# Side-chain replacements in a nanobody against H-NS/StpA-binding protein 2

The target is H-NS/StpA-binding protein 2 from Budviciaceae: MSDIDYLMMFRKCSNEDSLERLYDKLNYSLSDNGILANMYRAADHRRAELVAGKLFDLGKVPKSIWFQVK

The starting nanobody, numbered sequentially along its chain: QVQLVESGGGLVQPGGSLRLSCVASGFTISSHPSGIMGWFRQAPGKEREGLSLIFTTESGSTSYSDSVKGRFTISRDNAKNTVYLQMNSLKPEDTAVYYCVALLLEGTNLDDYWGQGTQVTVSS

Predicted starting complex, target first:
């Protein structure tokens, strides 16, 4: 299951509240056993996009943006 | 309105194979823009275990749990609106009720749908 497939789902969310709700539902529904690693990475990527107010290709989030995500 | 119906379970000897089918109705697997389908199982007295997932998008990317990787294969047939689980090299520990699941995103709301389950028993 690729990061991009999960990211496209998370890009339906335009704010942190809806993103965290979708993340929690996916996490609960899919159970944690390695199936979810790419989902976790895509969620972090989308969090960075929302902080920055712009889209990034996977693996291209600048380090300065990551510093702002927490 | 969304329904999932599993079939293809039964009794099989260790080392054998089974193919499970999940026929979907109430949505079209290949055209739902943001959905995941997959297979879970639950043995008596154990927690439900995720086995394999497939996205509904054109890419159809898949994933497998470590317990079944290399033995089980998820696939779909868009013309039949059906998802399959091919189970090879079956072991007694694969004995369980197998469930088809669909997670469908509408807007930002994710709805989950489960089939009734089909029993798989692996015994000599």
């Amino acid at each position: 299951m690729s990061d991009i497939d999960y990211l496209m789902m998370f890009r339906k969310c335009s704010n942190e509240d809806s993103l965290e709700r979708l993340y929690d539902k996916l996490n609960y529904s899919l159970s944690d056993n390695g199936i979810l690693a790419n989902m976790y990475r895509a969620a972090d990527h989308r969090r960075a996009e929302l902080v920055a107010g712009k889209l990034f290709d996977l693996g291209k989030v600048p380090k300065s943006i990551w510093f702002q995500v927490k | 309105q969304v329904q999932l119906v599993e079939s293809g379970g039964g009794l099989v000897q260790p080392g054998g194979s089974l193919r499970l089918s999940c026929v979907a109705s109430g949505f079209t697997i290949s055209s739902h823009p943001s959905g995941i389908m997959g297979w879970f199982r639950q043995a008596p007295g154990k927690e439900r275990e995720g086995l394999s997932l497939i996205f509904t998008t054109e890419s159809g990317s898949t994933s497998y749990s470590d317990s079944v990787k290399g033995r089980f294969t998820i696939s779909r047939d868009n013309a039949k609106n059906t998802v399959y689980l091919q189970m090879n090299s079956l072991k007694p520990e694969d004995t369980a009720v197998y469930y088809c699941v669909a997670l469908l995103l509408e807007g930002t709301n994710l709805d989950d749908y489960w089939g009734q389950g089909t029993q798989v028993t692996v015994s000599s």

All structures and binding effects described here are computed predictions, not laboratory measurements.

Round 1. F55R+L103W is predicted to impair binding severely compared with the starting nanobody. In that design, F55 in CDR2 rests against the target's D5 and Y6, while L103 in CDR3 meets the target's S29 and L30. The variant cannot be placed reliably on the target, so its contacts are unknown. Arginine may be a poor substitute for an aromatic ring next to Y6, or tryptophan may be too large for the leucine's space, but the pair does not separate these possibilities. The starting nanobody remains the template, meaning the best design so far and the basis for the next replacement.

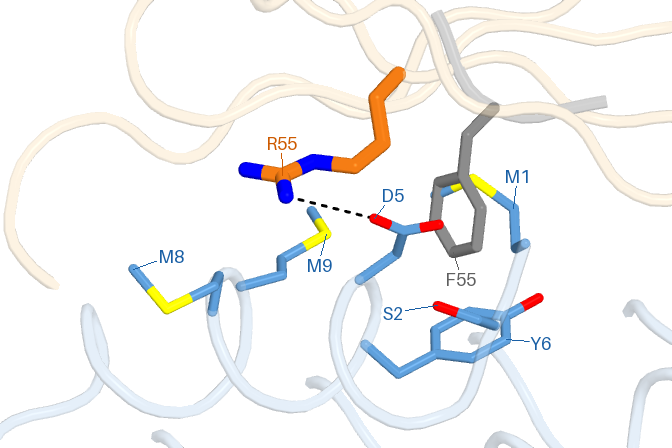
F55R is shown near target residues D5, Y6 and M9, with the old side chain in gray, the new one in orange and the target's residues in blue. Dashes in these pictures mark polar contacts in a single prediction; some don't hold up in repeat predictions, and the text doesn't count them.

Round 2. For L105I+T108W, both in CDR3, the predicted effect is negative. The template's L105 sits among M9, K12 and L22 of the target, and its T108 lies against the target's C13 and S18. No dependable binding arrangement emerges for the variant. Isoleucine branches closer to the backbone than leucine, and tryptophan is far bulkier than threonine, so either could disturb the fit of the loop. Neither replacement is kept.

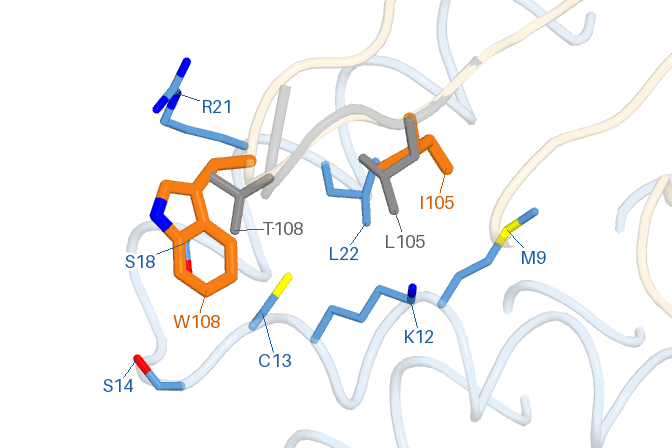
L105I+T108W is shown with target residues M9, K12, C13, S18 and L22.

Round 3. D112I is predicted to improve binding. The aspartate at this CDR3 position forms a salt bridge with the target's K25, whereas isoleucine leans against the same lysine. Nearby, the binder's L103 loses touch with target S29. Lysine has a long hydrocarbon stem beneath its charged tip, and covering that stem may be worth more than an ion pair that has to compete with water. D112I joins the template.

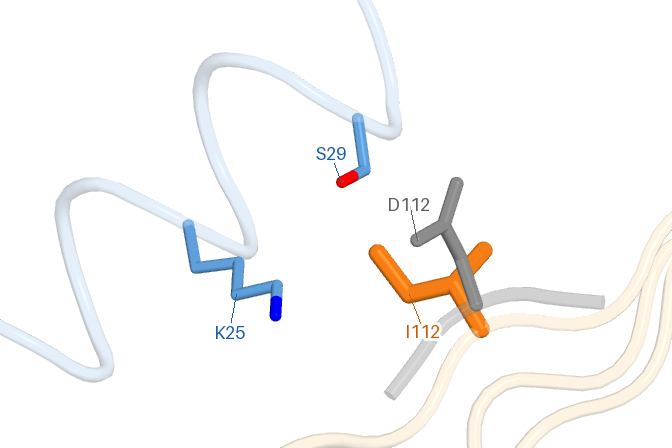
D112I appears beside K25 and S29 of the target.

Round 4. S61A leaves predicted binding essentially unchanged. In CDR2, S61 touches the target's S2 and makes a hydrogen bond to its D5. Alanine keeps the contact with S2 but, having no hydroxyl group, gives up the bond. That bond therefore seems to add little in this template. With no gain from the replacement, serine stays.

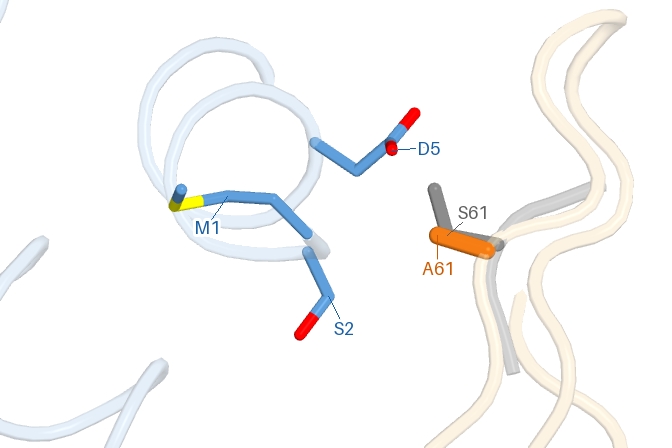
S61A is drawn with the target's M1, S2 and D5.

Round 5. L53D is predicted to diminish binding. This CDR2 leucine nestles against the target's hydrophobic L30 and I35, while aspartate only grazes Y6 and I35. The binder's E49 also ends up near the target's D32, bringing negative charges together. The likely costs are lost nonpolar packing, a carboxylate poorly suited to an oily surface, and some added repulsion. The template keeps L53.

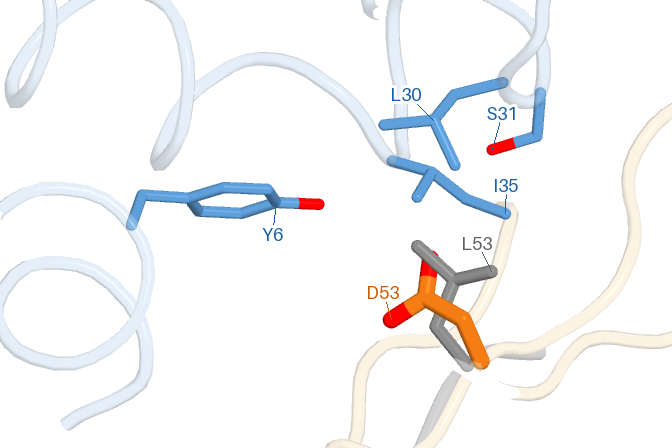
L53D is shown among target residues Y6, L30, S31 and I35.

Round 6. The predicted effect of T108F is negative. Threonine fits against the target's C13 and S18, but phenylalanine, despite its size, makes only glancing contact with those residues and with K12. A larger side chain helps only if the surface has a place for it, and this CDR3 site appears to suit a compact residue better. The replacement is dropped.

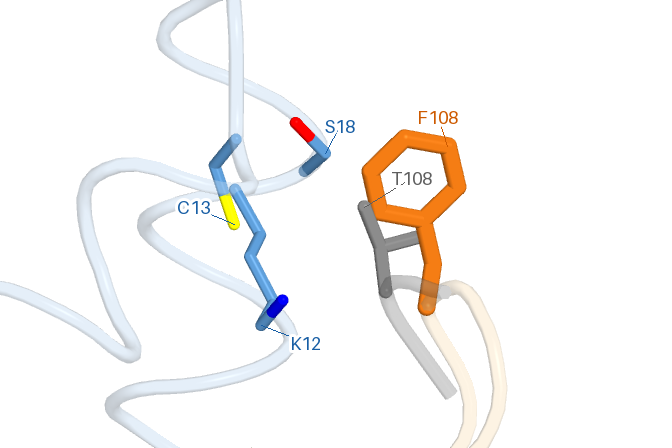
T108F is pictured with K12, C13 and S18 of the target.

Round 7. L105Y is predicted to impair binding. Tyrosine still reaches the target's M9, K12 and L22, just as leucine does, but the binder's T108 loses its packing against target C13 and S18. One reading is that the larger ring can be accommodated only by shifting the neighbouring part of CDR3. A replacement can thus keep its own contacts while costing others along the loop. L105 stays.

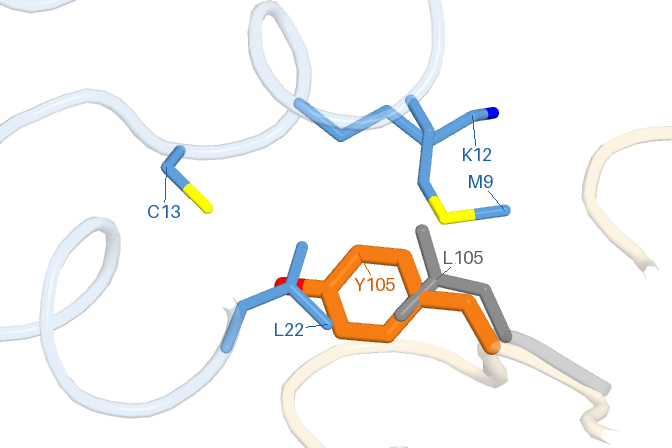
L105Y is shown with target residues M9, K12, C13 and L22.

Round 8. L110F, also in CDR3, is predicted to diminish binding. Like leucine, phenylalanine lies against L22, K25 and L26 on a target helix and keeps a backbone hydrogen bond to K25, and it extends to S29 as well. The binder's F55 gains contact with target M9, and its N109 gains a hydrogen bond to K25. However, the binder's T108 comes away from target S18, and its I112 from K25. Those losses may outweigh the gains, although the contacts alone do not settle it. The template is unchanged.

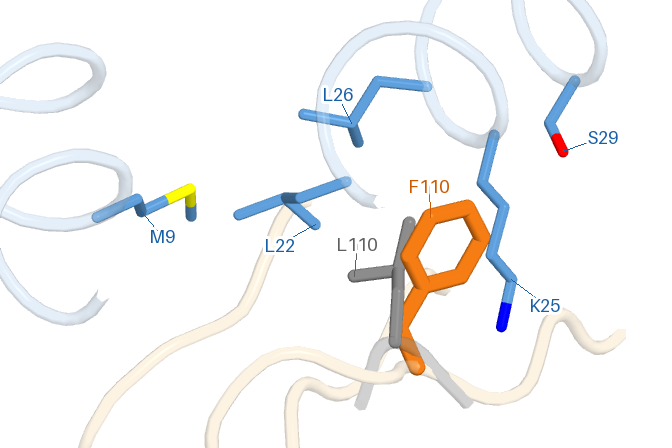
L110F appears alongside the target's L22, K25, L26 and S29.

Round 9. F55P+N109W is predicted to boost binding. In CDR3, N109 has no lasting contact with the target, whereas tryptophan lies against the target's R21, a common pairing of an aromatic face with arginine. In CDR2, F55 touches target S2, D5 and Y6, while proline touches M1 and D5. The target's M1 also picks up packing from the binder's I36 and L53 and a backbone-to-backbone hydrogen bond with S61. In exchange, binder I36 leaves target Y6, binder S61 leaves target S2, and binder T57 loses its hydrogen bond to D5. This round cannot divide the credit between the replacements, and both enter the template.

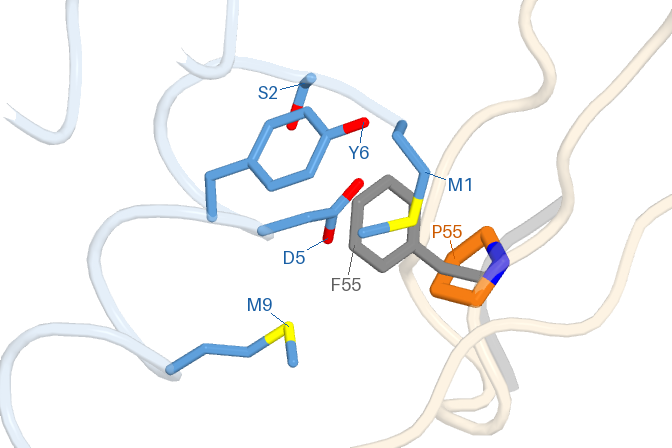
F55P is shown with target residues M1, S2, D5, Y6 and M9.

Round 10. With L110W, the predicted effect is strongly negative. The template's leucine sits against the target's L22, K25 and L26, and the tryptophan variant yields no trustworthy model of the complex. Together with the result for phenylalanine, this suggests that the helix surface suits leucine and tolerates aromatic rings less well as they grow. L110 is retained.

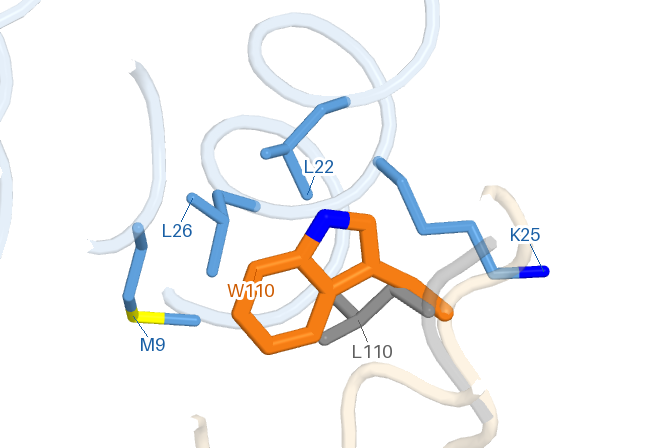
L110W is overlaid on the template's pose, near target residues M9, L22, K25 and L26.

Round 11. W109D is predicted to impair binding. Aspartate trades the tryptophan's packing against target R21 for a salt bridge to it. The binder's T108 loses a backbone hydrogen bond to R21, while its L110 gains one to target K25. As in round 3, covering a positively charged side chain seems to serve better than pairing it with a negative charge. This supports keeping W109, though it does not show how much P55 contributes.

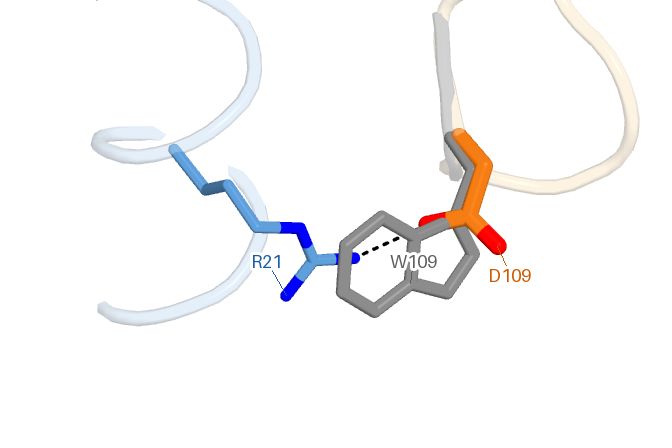
W109D is drawn next to the target's R21.

Round 12. L105K is predicted to diminish binding sharply. Leucine occupies the space between the target's M9, K12 and L22, and with lysine there the nanobody's position on the target becomes uncertain. A plausible cause is that the replacement puts a charge into a largely nonpolar site, close to the like charge of K12. It is not carried forward.

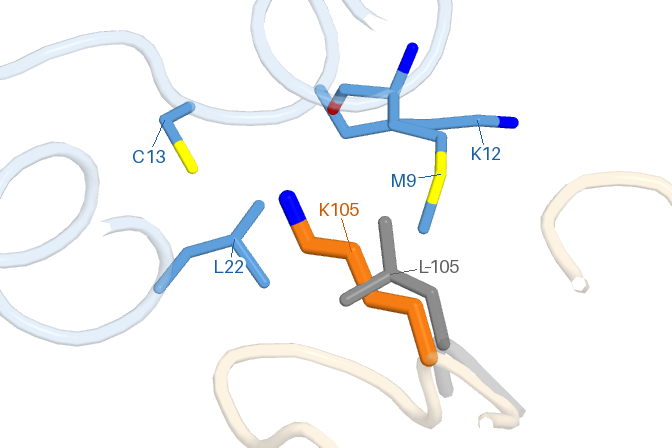
L105K is laid onto the template's pose, with target residues M9, K12, C13 and L22.

Round 13. For L53V, the predicted effect is positive. Leucine at this CDR2 position now touches the target's M1, L30 and I35. Valine keeps M1 and I35 but no longer reaches L30, and the binder's framework residue S63 gains a hydrogen bond to the backbone of M1. The shorter side chain may let the target's N-terminus settle more comfortably while, unlike the aspartate of round 5, keeping the patch hydrophobic. L53V becomes part of the template.

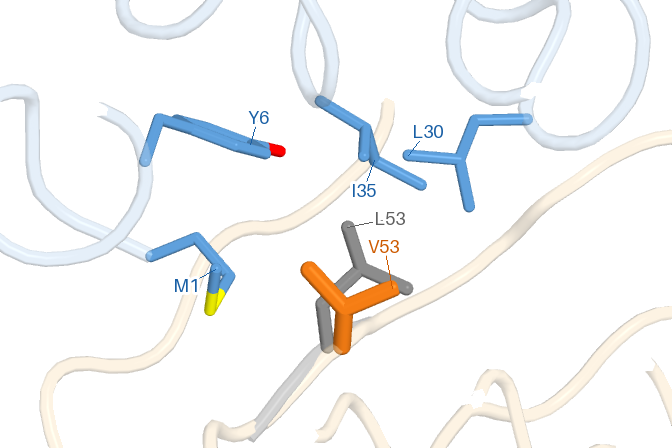
L53V is shown among M1, Y6, L30 and I35 of the target.

Round 14. S61K is predicted to impair binding greatly. In the template, the backbone of S61 is hydrogen-bonded to the backbone of the target's M1, and the variant gives no reliable structure to compare. Lysine could in principle make the same bond, so its length or charge is the likelier problem beside the target's N-terminus. The neutral result for alanine, although on an earlier template, fits a preference for small residues here. S61 remains.

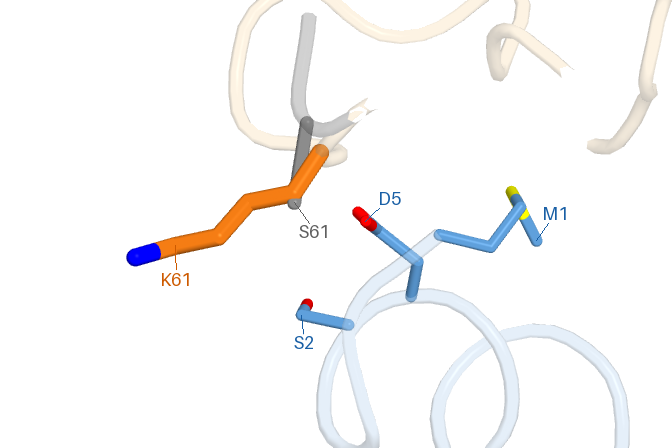
S61K is superimposed on the template's pose beside target residues M1, S2 and D5.

Round 15. L105F+L110V has a large negative predicted effect. Both CDR3 leucines touch the target's L22, with L105 also meeting M9 and K12, and L110 meeting K25 and L26. The variant has no well-defined placement on the target. Phenylalanine could crowd position 105, as tyrosine seems to, and valine could fall short of the helix at position 110, but neither is tested alone. The template keeps both leucines.

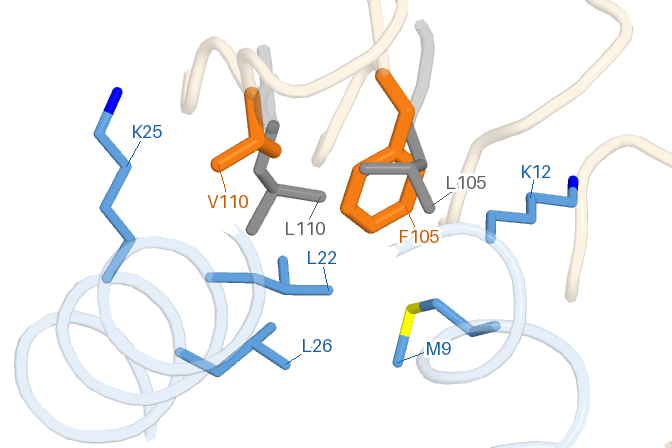
L105F+L110V is pictured with the target's M9, K12, L22, K25 and L26.

Round 16. L105D is predicted to diminish binding severely. It removes the leucine that fills the site formed by target M9, K12 and L22, and the resulting complex is too uncertain to interpret. Aspartate might look like a partner for K12, yet charges of both signs fare very poorly at this position. The site most likely needs a hydrophobic side chain, and the replacement is set aside.

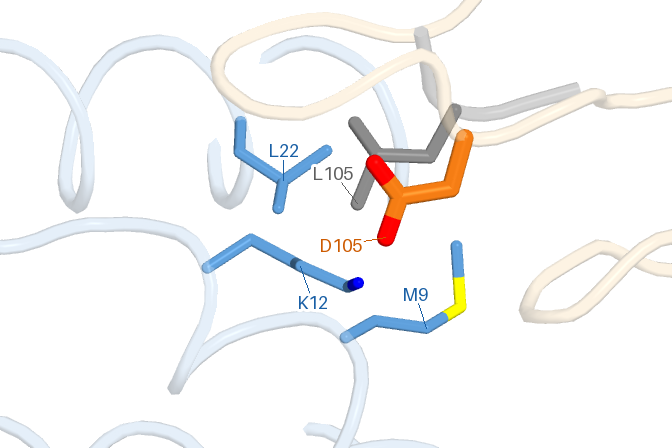
L105D is placed on the template's pose with target residues M9, K12 and L22.

The best design overall is the template from round 13, which carries L53V+F55P+N109W+D112I. It is predicted to bind far better than the starting nanobody, and its interface is modelled with confidence.

Its sequence is: QVQLVESGGGLVQPGGSLRLSCVASGFTISSHPSGIMGWFRQAPGKEREGLSVIPTTESGSTSYSDSVKGRFTISRDNAKNTVYLQMNSLKPEDTAVYYCVALLLEGTWLDIYWGQGTQVTVSS

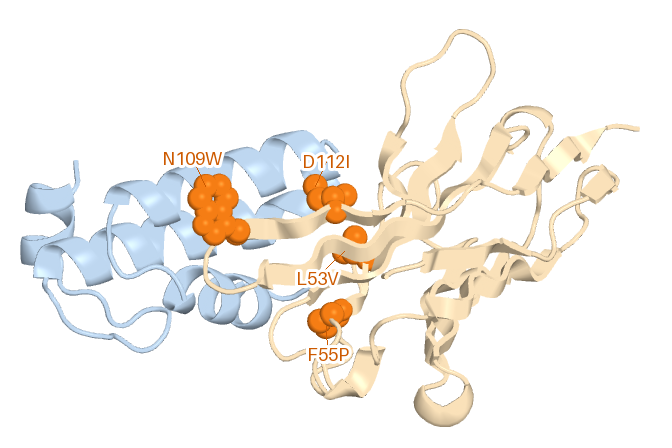
The whole final complex is shown with the target in pale blue, the binder in pale orange and the side chains that differ from the start as orange spheres.

For this target, the predictions favor a hydrophobic CDR3 with carefully sized side chains. The binder's L105 fits among target M9, K12 and L22, and its L110 lies along L22, K25 and L26. Leucine is preferred over every alternative tried at both positions. A compact T108 suits the target's C13 and S18 and also hydrogen-bonds to R21. Facing the target's R21 and K25, the favored binder residues are W109 and I112, which pack against those long side chains. The binder's L103 and framework F40 add contact around target L30.

Around CDR2, the predictions favor modest side chains that accommodate the target's N-terminus. The binder's V53 and P55, with I36 from CDR1, gather around target M1, although the proline is never tested alone. The binder's S61 and S63 hydrogen-bond to the backbone of M1, and its S59 to target D5.

The predictions weigh against charge at binder position 105, aspartate at 53, lysine at 61, and aromatic rings at 105, 108 and 110. They also caution against matching charges by reflex: at both 109 and 112, aspartate forms a salt bridge with the target, yet a nonpolar side chain is predicted to give better binding.